User: How does an antibody cover a patch of exposed leucines ringed by charged, mostly acidic side chains? The target is a DUF4242 domain-containing protein from Actinomycetota.

Target: MPIFMVEREFADELDLDNETVRLIEEYNLEREIKWLTSFLSADKKKTYCLYEADNVEVLRRHAADLGLPADTIIQVDEFVR

Starting antibody Fv: VH: QVQLQESGPGLVKPSETLSLTCTVSGFSRPVLAVHWVRQAPGKGLEWLGVISDDGIKEYNTPFTSRLTISVDTSKNQFSLKLSSVTAADTAVYYCARLLFLYLDHWGQGTLVTVSS VL: EIVLTQSPDFQSVTPKEKVTITCRASQSIRSYFHWYQQKPDQSPKLLIKHASTLFSGIPSRFSGSGSGTDFTLTINSLEAEDAATYYCQQSKNYPWTFGQGTKLEIK

Here is the predicted structure of the unmutated complex.
Amino acid sequence: MPIFMVEREFADELDLDNETVRLIEEYNLEREIKWLTSFLSADKKKTYCLYEADNVEVLRRHAADLGLPADTIIQVDEFVR
Amino acid sequence: QVQLQESGPGLVKPSETLSLTCTVSGFSRPVLAVHWVRQAPGKGLEWLGVISDDGIKEYNTPFTSRLTISVDTSKNQFSLKLSSVTAADTAVYYCARLLFLYLDHWGQGTLVTVSS
Amino acid sequence: EIVLTQSPDFQSVTPKEKVTITCRASQSIRSYFHWYQQKPDQSPKLLIKHASTLFSGIPSRFSGSGSGTDFTLTINSLEAEDAATYYCQQSKNYPWTFGQGTKLEIK
Repeated sequence: MPIFMVEREFADELDLDNETVRLIEEYNLEREIKWLTSFLSADKKKTYCLYEADNVEVLRRHAADLGLPADTIIQVDEFVR
Repeated sequence: QVQLQESGPGLVKPSETLSLTCTVSGFSRPVLAVHWVRQAPGKGLEWLGVISDDGIKEYNTPFTSRLTISVDTSKNQFSLKLSSVTAADTAVYYCARLLFLYLDHWGQGTLVTVSS
Repeated sequence: EIVLTQSPDFQSVTPKEKVTITCRASQSIRSYFHWYQQKPDQSPKLLIKHASTLFSGIPSRFSGSGSGTDFTLTINSLEAEDAATYYCQQSKNYPWTFGQGTKLEIK
């Protein structure tokens, strides 16, 4: 299944509680989206999230359903460290 | 300081099209998704639909033939059109911002009366 | 479509009493469930998100519990300003649906 990086810029500092994170992860799995990892910018306003999903359209629908930004979606593969 | 504000005509004639605009301000960037909800006088809340800033949308089943929701991201505006209205469409219409599967900011609502 | 049924439809309550409002879903919605408060002539306001998490700025006398199909909103010591209509809402599946509402009045 392809891997995508989704860049999200939020209006305010991101402050997610653990319950919301858990529910979003369950929500994603029910829709065949595997949340691999996310990186948060130092100012806490931008995330770089990695997902396994069928295509870009699935991830745009995911962002729309959750009310999250999806400023950039790029298909990626594992490379070297 | 985040604000959603509905606007449109207060009176619409039967069989015509109801048109509303939701203007969003106070965000440091464009709004991501807006839901539309209405409430007939003395009644409960009825979900109409949702649109994201990139145009992805869903409509409540009874409205799929009459409802059009749209967005103009350059103006931070979300629009609703409901065609072929009747007195049953008389309601207060709200727009509300989606975040993490809940509606955290609601507009003040605008009453639309359908009458001859 | 997921139907939410609230109980009671109406309750007249005395200040300082504990108030319980229930909402039952026609199928499991896990915790994709929220409570809203609507005072007369005002827009709805989010109280409880994800069944049990208090929204920012909401007084601690409000609490929510439940998962799956049965959910409860509790007001532990009712204040006069809590006179309002309360709605439950599910966000698990489209179309999103609300309960029919529970109106609380001060006796």

Reply: It must bury the greasy patch while leaving the charges paired or in water. Every structure, outcome and binding effect here is computed, not measured. H: and L: mark the heavy and light chains, target residues have no prefix, and numbering runs sequentially along each chain. Each round is compared with the reference, the best design so far.

User: H:Ser52 rests against Ala64. What happens with tryptophan in place of H:Ser52?

Reply: The design ranks worse. The tryptophan cannot be placed reliably, so crowding against the target helix is only a plausible explanation.

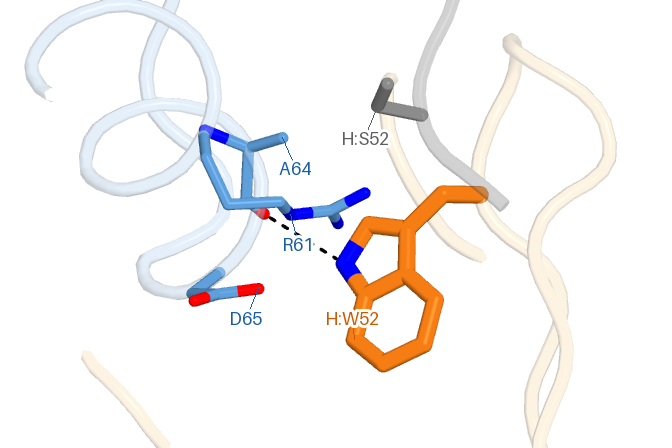
Tryptophan (orange) in place of H:Ser52 (gray), with the target's Arg61, Ala64 and Asp65 in blue. Each close-up shows one of several predicted models, with close polar atoms joined by dashes; a bond that most other predictions lack is treated as absent in the text.

User: And leucine in place of H:Glu58, which lies against Arg61 in a salt bridge?

Reply: That also ranks worse. The leucine's position is uncertain, but it cannot pair with a charge, which may be the cost.

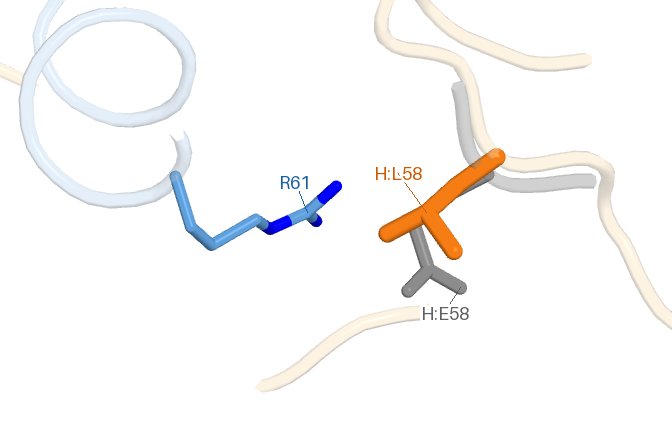
Leucine in place of H:Glu58, near Arg61.

User: H:Asp54 pairs with Arg60, and L:His50 touches Thr20 and Leu23. What about tryptophan in place of H:Asp54 with leucine in place of L:His50?

Reply: The rank hardly moves. Tryptophan lies against Arg60 and Ala70, while leucine keeps the histidine's partners. New packing may offset the lost salt bridge.

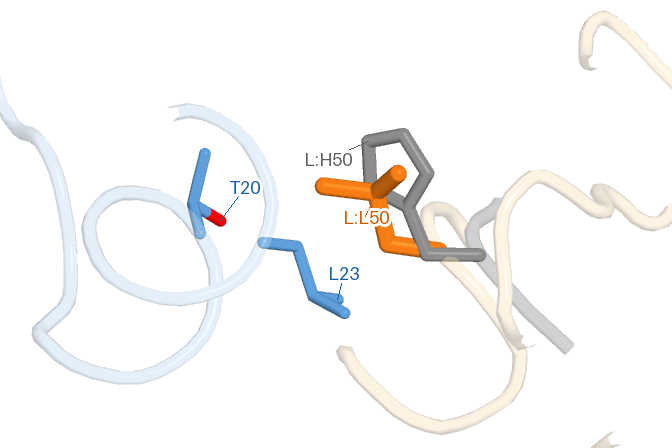
Leucine in place of L:His50, beside Thr20 and Leu23.

User: H:Ile56 touches Arg60, Arg61 and Ala64, and H:Leu98 touches Leu66 and Gly67. Suppose we put leucine in place of H:Ile56 and phenylalanine in place of H:Leu98?

Reply: The pair ranks level with the reference. The ring additionally reaches Asp65, but H:Leu56 keeps only Arg61 and H:Asp54 loses its salt bridge, so gains and losses may cancel.

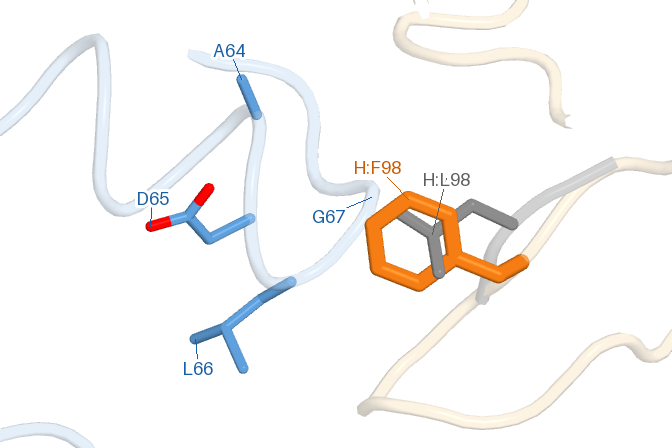
Phenylalanine in place of H:Leu98, with Ala64, Asp65, Leu66 and Gly67.

User: What about histidine in place of that same H:Leu98, plus phenylalanine in place of L:Ser91, which has no lasting target contact?

Reply: Again, about the same. Histidine hydrogen-bonds to the Asp65 backbone and phenylalanine meets Leu23, perhaps balancing contacts lost at Arg60 and Arg61.

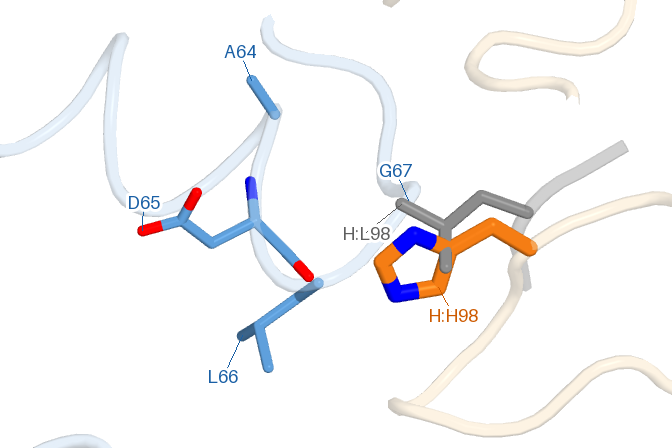
Histidine in place of H:Leu98, with Ala64, Asp65, Leu66 and Gly67.

User: L:Arg30 forms salt bridges with Glu26 and Glu30. How does serine in place of L:Arg30 fare?

Reply: It ranks better and becomes the reference. Serine hydrogen-bonds to Glu26, while L:Lys92 takes over the pairing with Glu30. Possibly this acidic stretch is served better by one positive side chain and a small polar neighbour than by two competing cations.

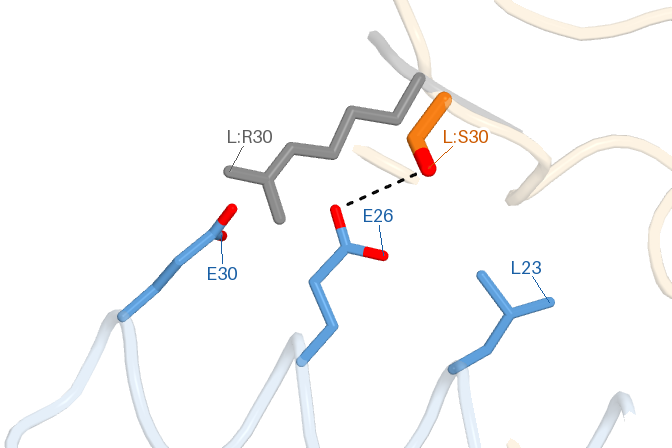
Serine in place of L:Arg30, near Leu23, Glu26 and Glu30.

User: And arginine in place of L:Lys49, a framework residue paired with Asp17?

Reply: There is no real change in rank. Arginine keeps the salt bridge and adds a hydrogen bond to Thr20, suggesting that either cation will do.

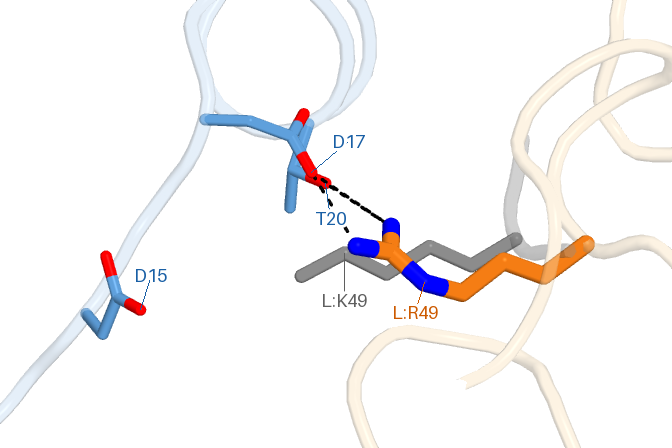
Arginine in place of L:Lys49, with Asp15, Asp17 and Thr20.

User: H:Leu32 sits against Leu68 and Pro69. What does alanine in place of H:Leu32 do?

Reply: This design ranks far better and is the new reference. Alanine touches the same residues, while H:Ser28 gains a backbone-to-backbone hydrogen bond with Ala11, H:Phe27 meets Asp12, and H:Leu99 meets Phe10. The smaller side chain probably lets the surrounding loops settle closer.

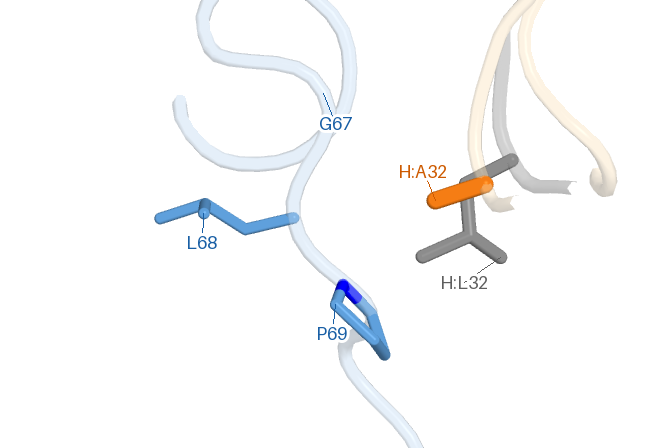
Alanine in place of H:Leu32, beside Gly67, Leu68 and Pro69.

User: H:Ser52 still touches Ala64, and H:Leu101 contacts Ile24, Tyr27 and Leu66. What about asparagine in place of H:Ser52 with glycine in place of H:Leu101?

Reply: Together they rank better, and both carry forward. Asparagine stays on Ala64, glycine makes a backbone-to-backbone hydrogen bond with Leu66, and H:Phe100 reaches Phe10. Glycine's flexibility may help the loop fit, though this round cannot apportion the credit.

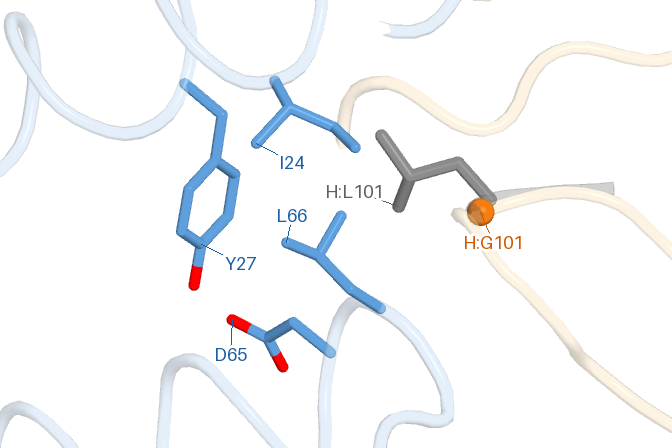
Glycine in place of H:Leu101, with Ile24, Tyr27, Asp65 and Leu66.

User: And arginine in place of L:Lys92, the partner of Glu30?

Reply: It ranks about the same. The salt bridge survives, although the arginine lies near the like-charged Arg31, which may limit any benefit.

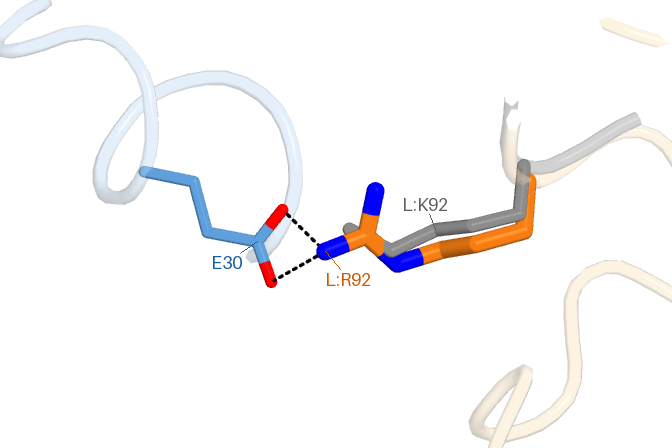
Arginine in place of L:Lys92, beside Glu30.

User: H:Arg29 lies along Glu9, Phe10 and Ala11, hydrogen-bonds to the Glu9 backbone, and pairs with Glu9 and Asp71. H:Arg97 pairs with Asp12. What follows from tyrosine in place of H:Arg29 and asparagine in place of H:Arg97?

Reply: The result ranks far worse. Tyrosine only grazes Glu9, asparagine holds no stable contact, and H:Phe27 leaves Asp12. Removing both positive charges from this acidic edge is the likely cause, but neither swap is isolated.

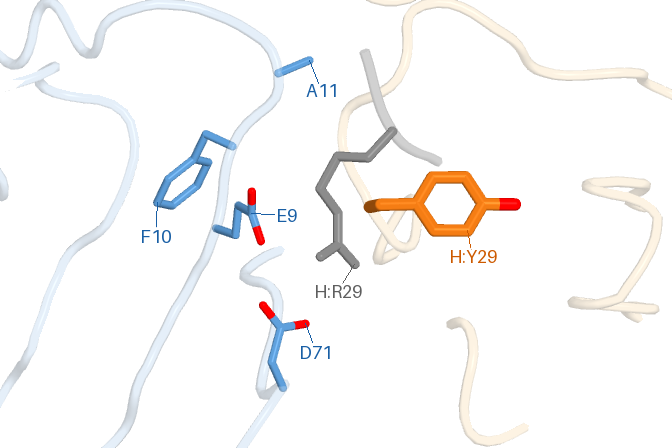
Tyrosine in place of H:Arg29, with Glu9, Phe10, Ala11 and Asp71.

User: H:Lys57 has no persistent contact with the target. What about tyrosine in place of H:Lys57?

Reply: The rank is essentially unchanged, probably because tyrosine finds no partner either. H:Ser28 loses its hydrogen bonds to Ala11 without apparent cost, so those alone are unlikely to explain the gain from H:Ala32.

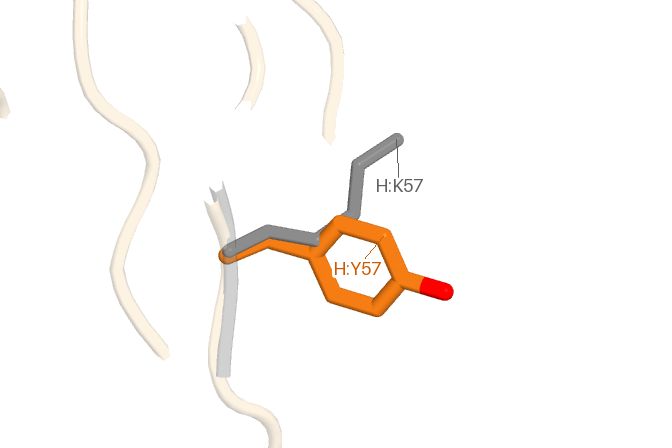
Tyrosine in place of H:Lys57, with no target residue close enough to draw.

User: And lysine in place of H:Arg29, the partner of Glu9 and Asp71?

Reply: It roughly ties with the reference. Lysine touches Glu9 and Ala11 but loses the salt bridges and the hydrogen bond. A long, positive side chain nearby may suffice without exact pairing.

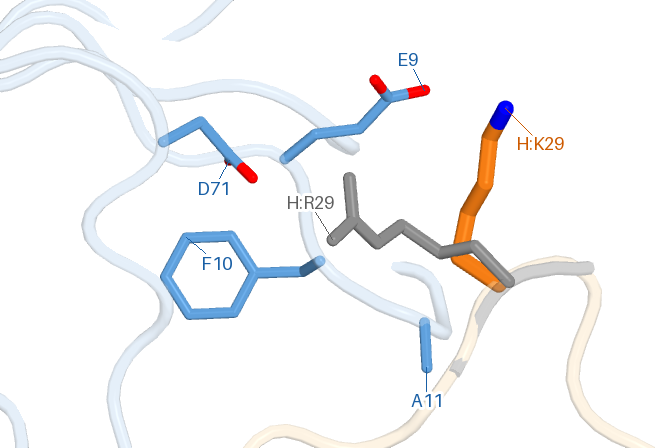
Lysine in place of H:Arg29, with Glu9, Phe10, Ala11 and Asp71.

User: H:Arg97 pairs with Asp12, and L:Lys92 with Glu30. Suppose we put tyrosine in place of H:Arg97 and asparagine in place of L:Lys92?

Reply: That ranks far worse. Tyrosine has no lasting partner, asparagine merely brushes Arg31, and L:Ser30 loses its bond to Glu26. Both rounds that remove H:Arg97 fall steeply, which suggests its charge matters, though each includes another swap.

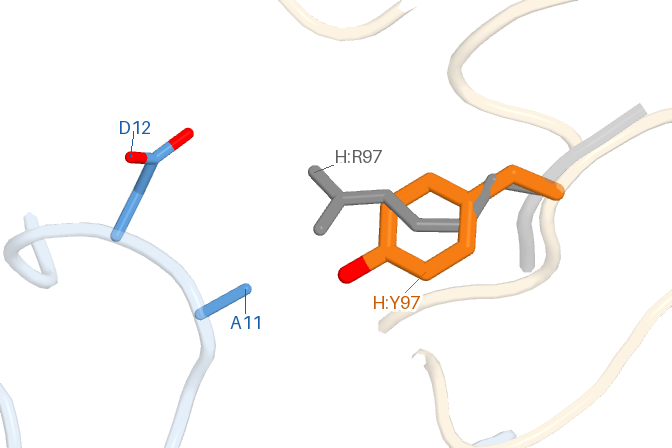
Tyrosine in place of H:Arg97, near Ala11 and Asp12.

User: What about isoleucine in place of H:Ala32, against Leu68 and Pro69?

Reply: The design ranks worse. Isoleucine touches the same residues, but the backbones of H:Ser28 and Ala11 lose their bond. Like leucine, it probably holds the loop too far out.

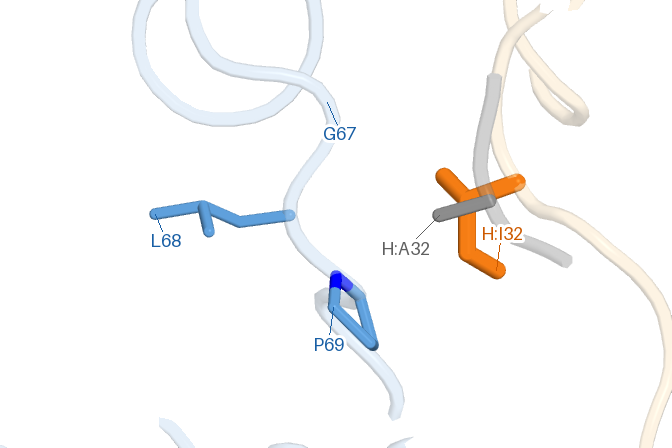
Isoleucine in place of H:Ala32, beside Gly67, Leu68 and Pro69.

User: H:Phe27 touches Ala11 and Asp12, and H:Gly101 bonds to the Leu66 backbone. How do methionine in place of H:Phe27 and leucine in place of H:Gly101 fare?

Reply: They rank worse than the reference. Methionine keeps only Ala11, leucine trades the backbone bond for packing against Tyr27 and Leu66, and H:Phe100 leaves Phe10. This fits a preference for glycine, although losing the aromatic ring could also be responsible.

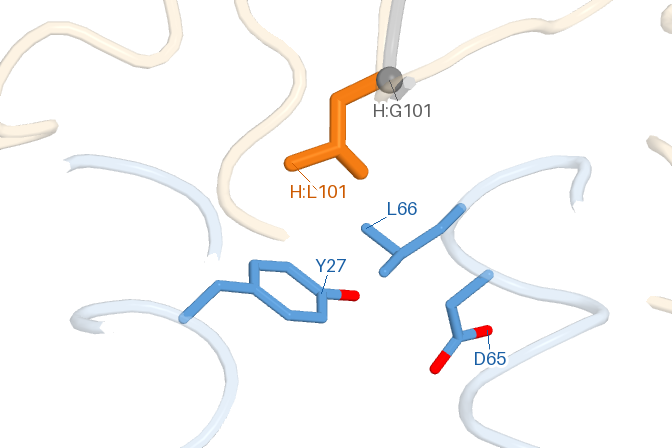
Leucine in place of H:Gly101, with Tyr27, Asp65 and Leu66.

User: Which design ranks best overall?

Reply: The one carrying L:Ser30, H:Ala32, H:Asn52 and H:Gly101. It ranks far better than the start, and its interface is predicted with confidence.

Its sequence: VH: QVQLQESGPGLVKPSETLSLTCTVSGFSRPVAAVHWVRQAPGKGLEWLGVINDDGIKEYNTPFTSRLTISVDTSKNQFSLKLSSVTAADTAVYYCARLLFGYLDHWGQGTLVTVSS VL: EIVLTQSPDFQSVTPKEKVTITCRASQSISSYFHWYQQKPDQSPKLLIKHASTLFSGIPSRFSGSGSGTDFTLTINSLEAEDAATYYCQQSKNYPWTFGQGTKLEIK

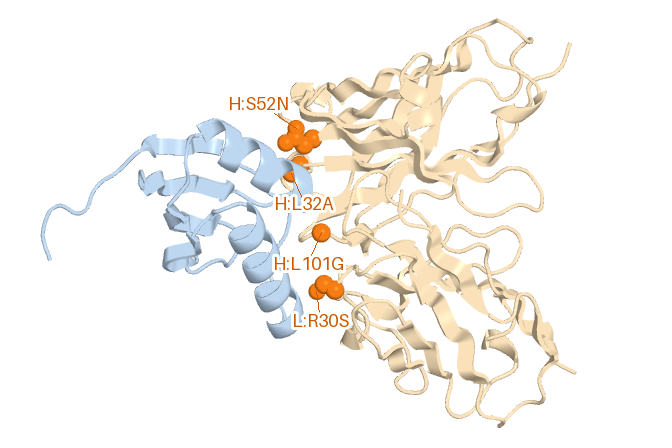
The whole final complex, with the target pale blue, the binder pale orange and side chains that differ from the start as orange spheres.

User: So what does this target want from a binder?

Reply: The predictions favor a hydrophobic centre with closely fitting loops. H:Phe100 lies among Phe10, Leu14, Leu16 and Leu68, next to H:Leu98 and H:Leu99, while L:Tyr32 and L:His50 cover Leu23. The roles of H:Leu99, H:Phe100 and L:Tyr32 rest on modelled contacts alone. Nearby, small residues are favored: clearly H:Ala32 and, less certainly, H:Gly101.

Around the rim they favor complementary charges: H:Glu58 for Arg61, and positive side chains such as H:Arg97 for Asp12, L:Lys92 for Glu30, L:Lys49 for Asp17 and H:Arg29 near Glu9. The last three positions accept either lysine or arginine. Beside Glu26, however, the small, polar L:Ser30 outranks arginine.

They disfavor bulky aliphatic residues in place of H:Ala32, tryptophan at H:52, leucine in place of H:Glu58, and stripping positive charge from H:Arg97 together with H:Arg29 or L:Lys92.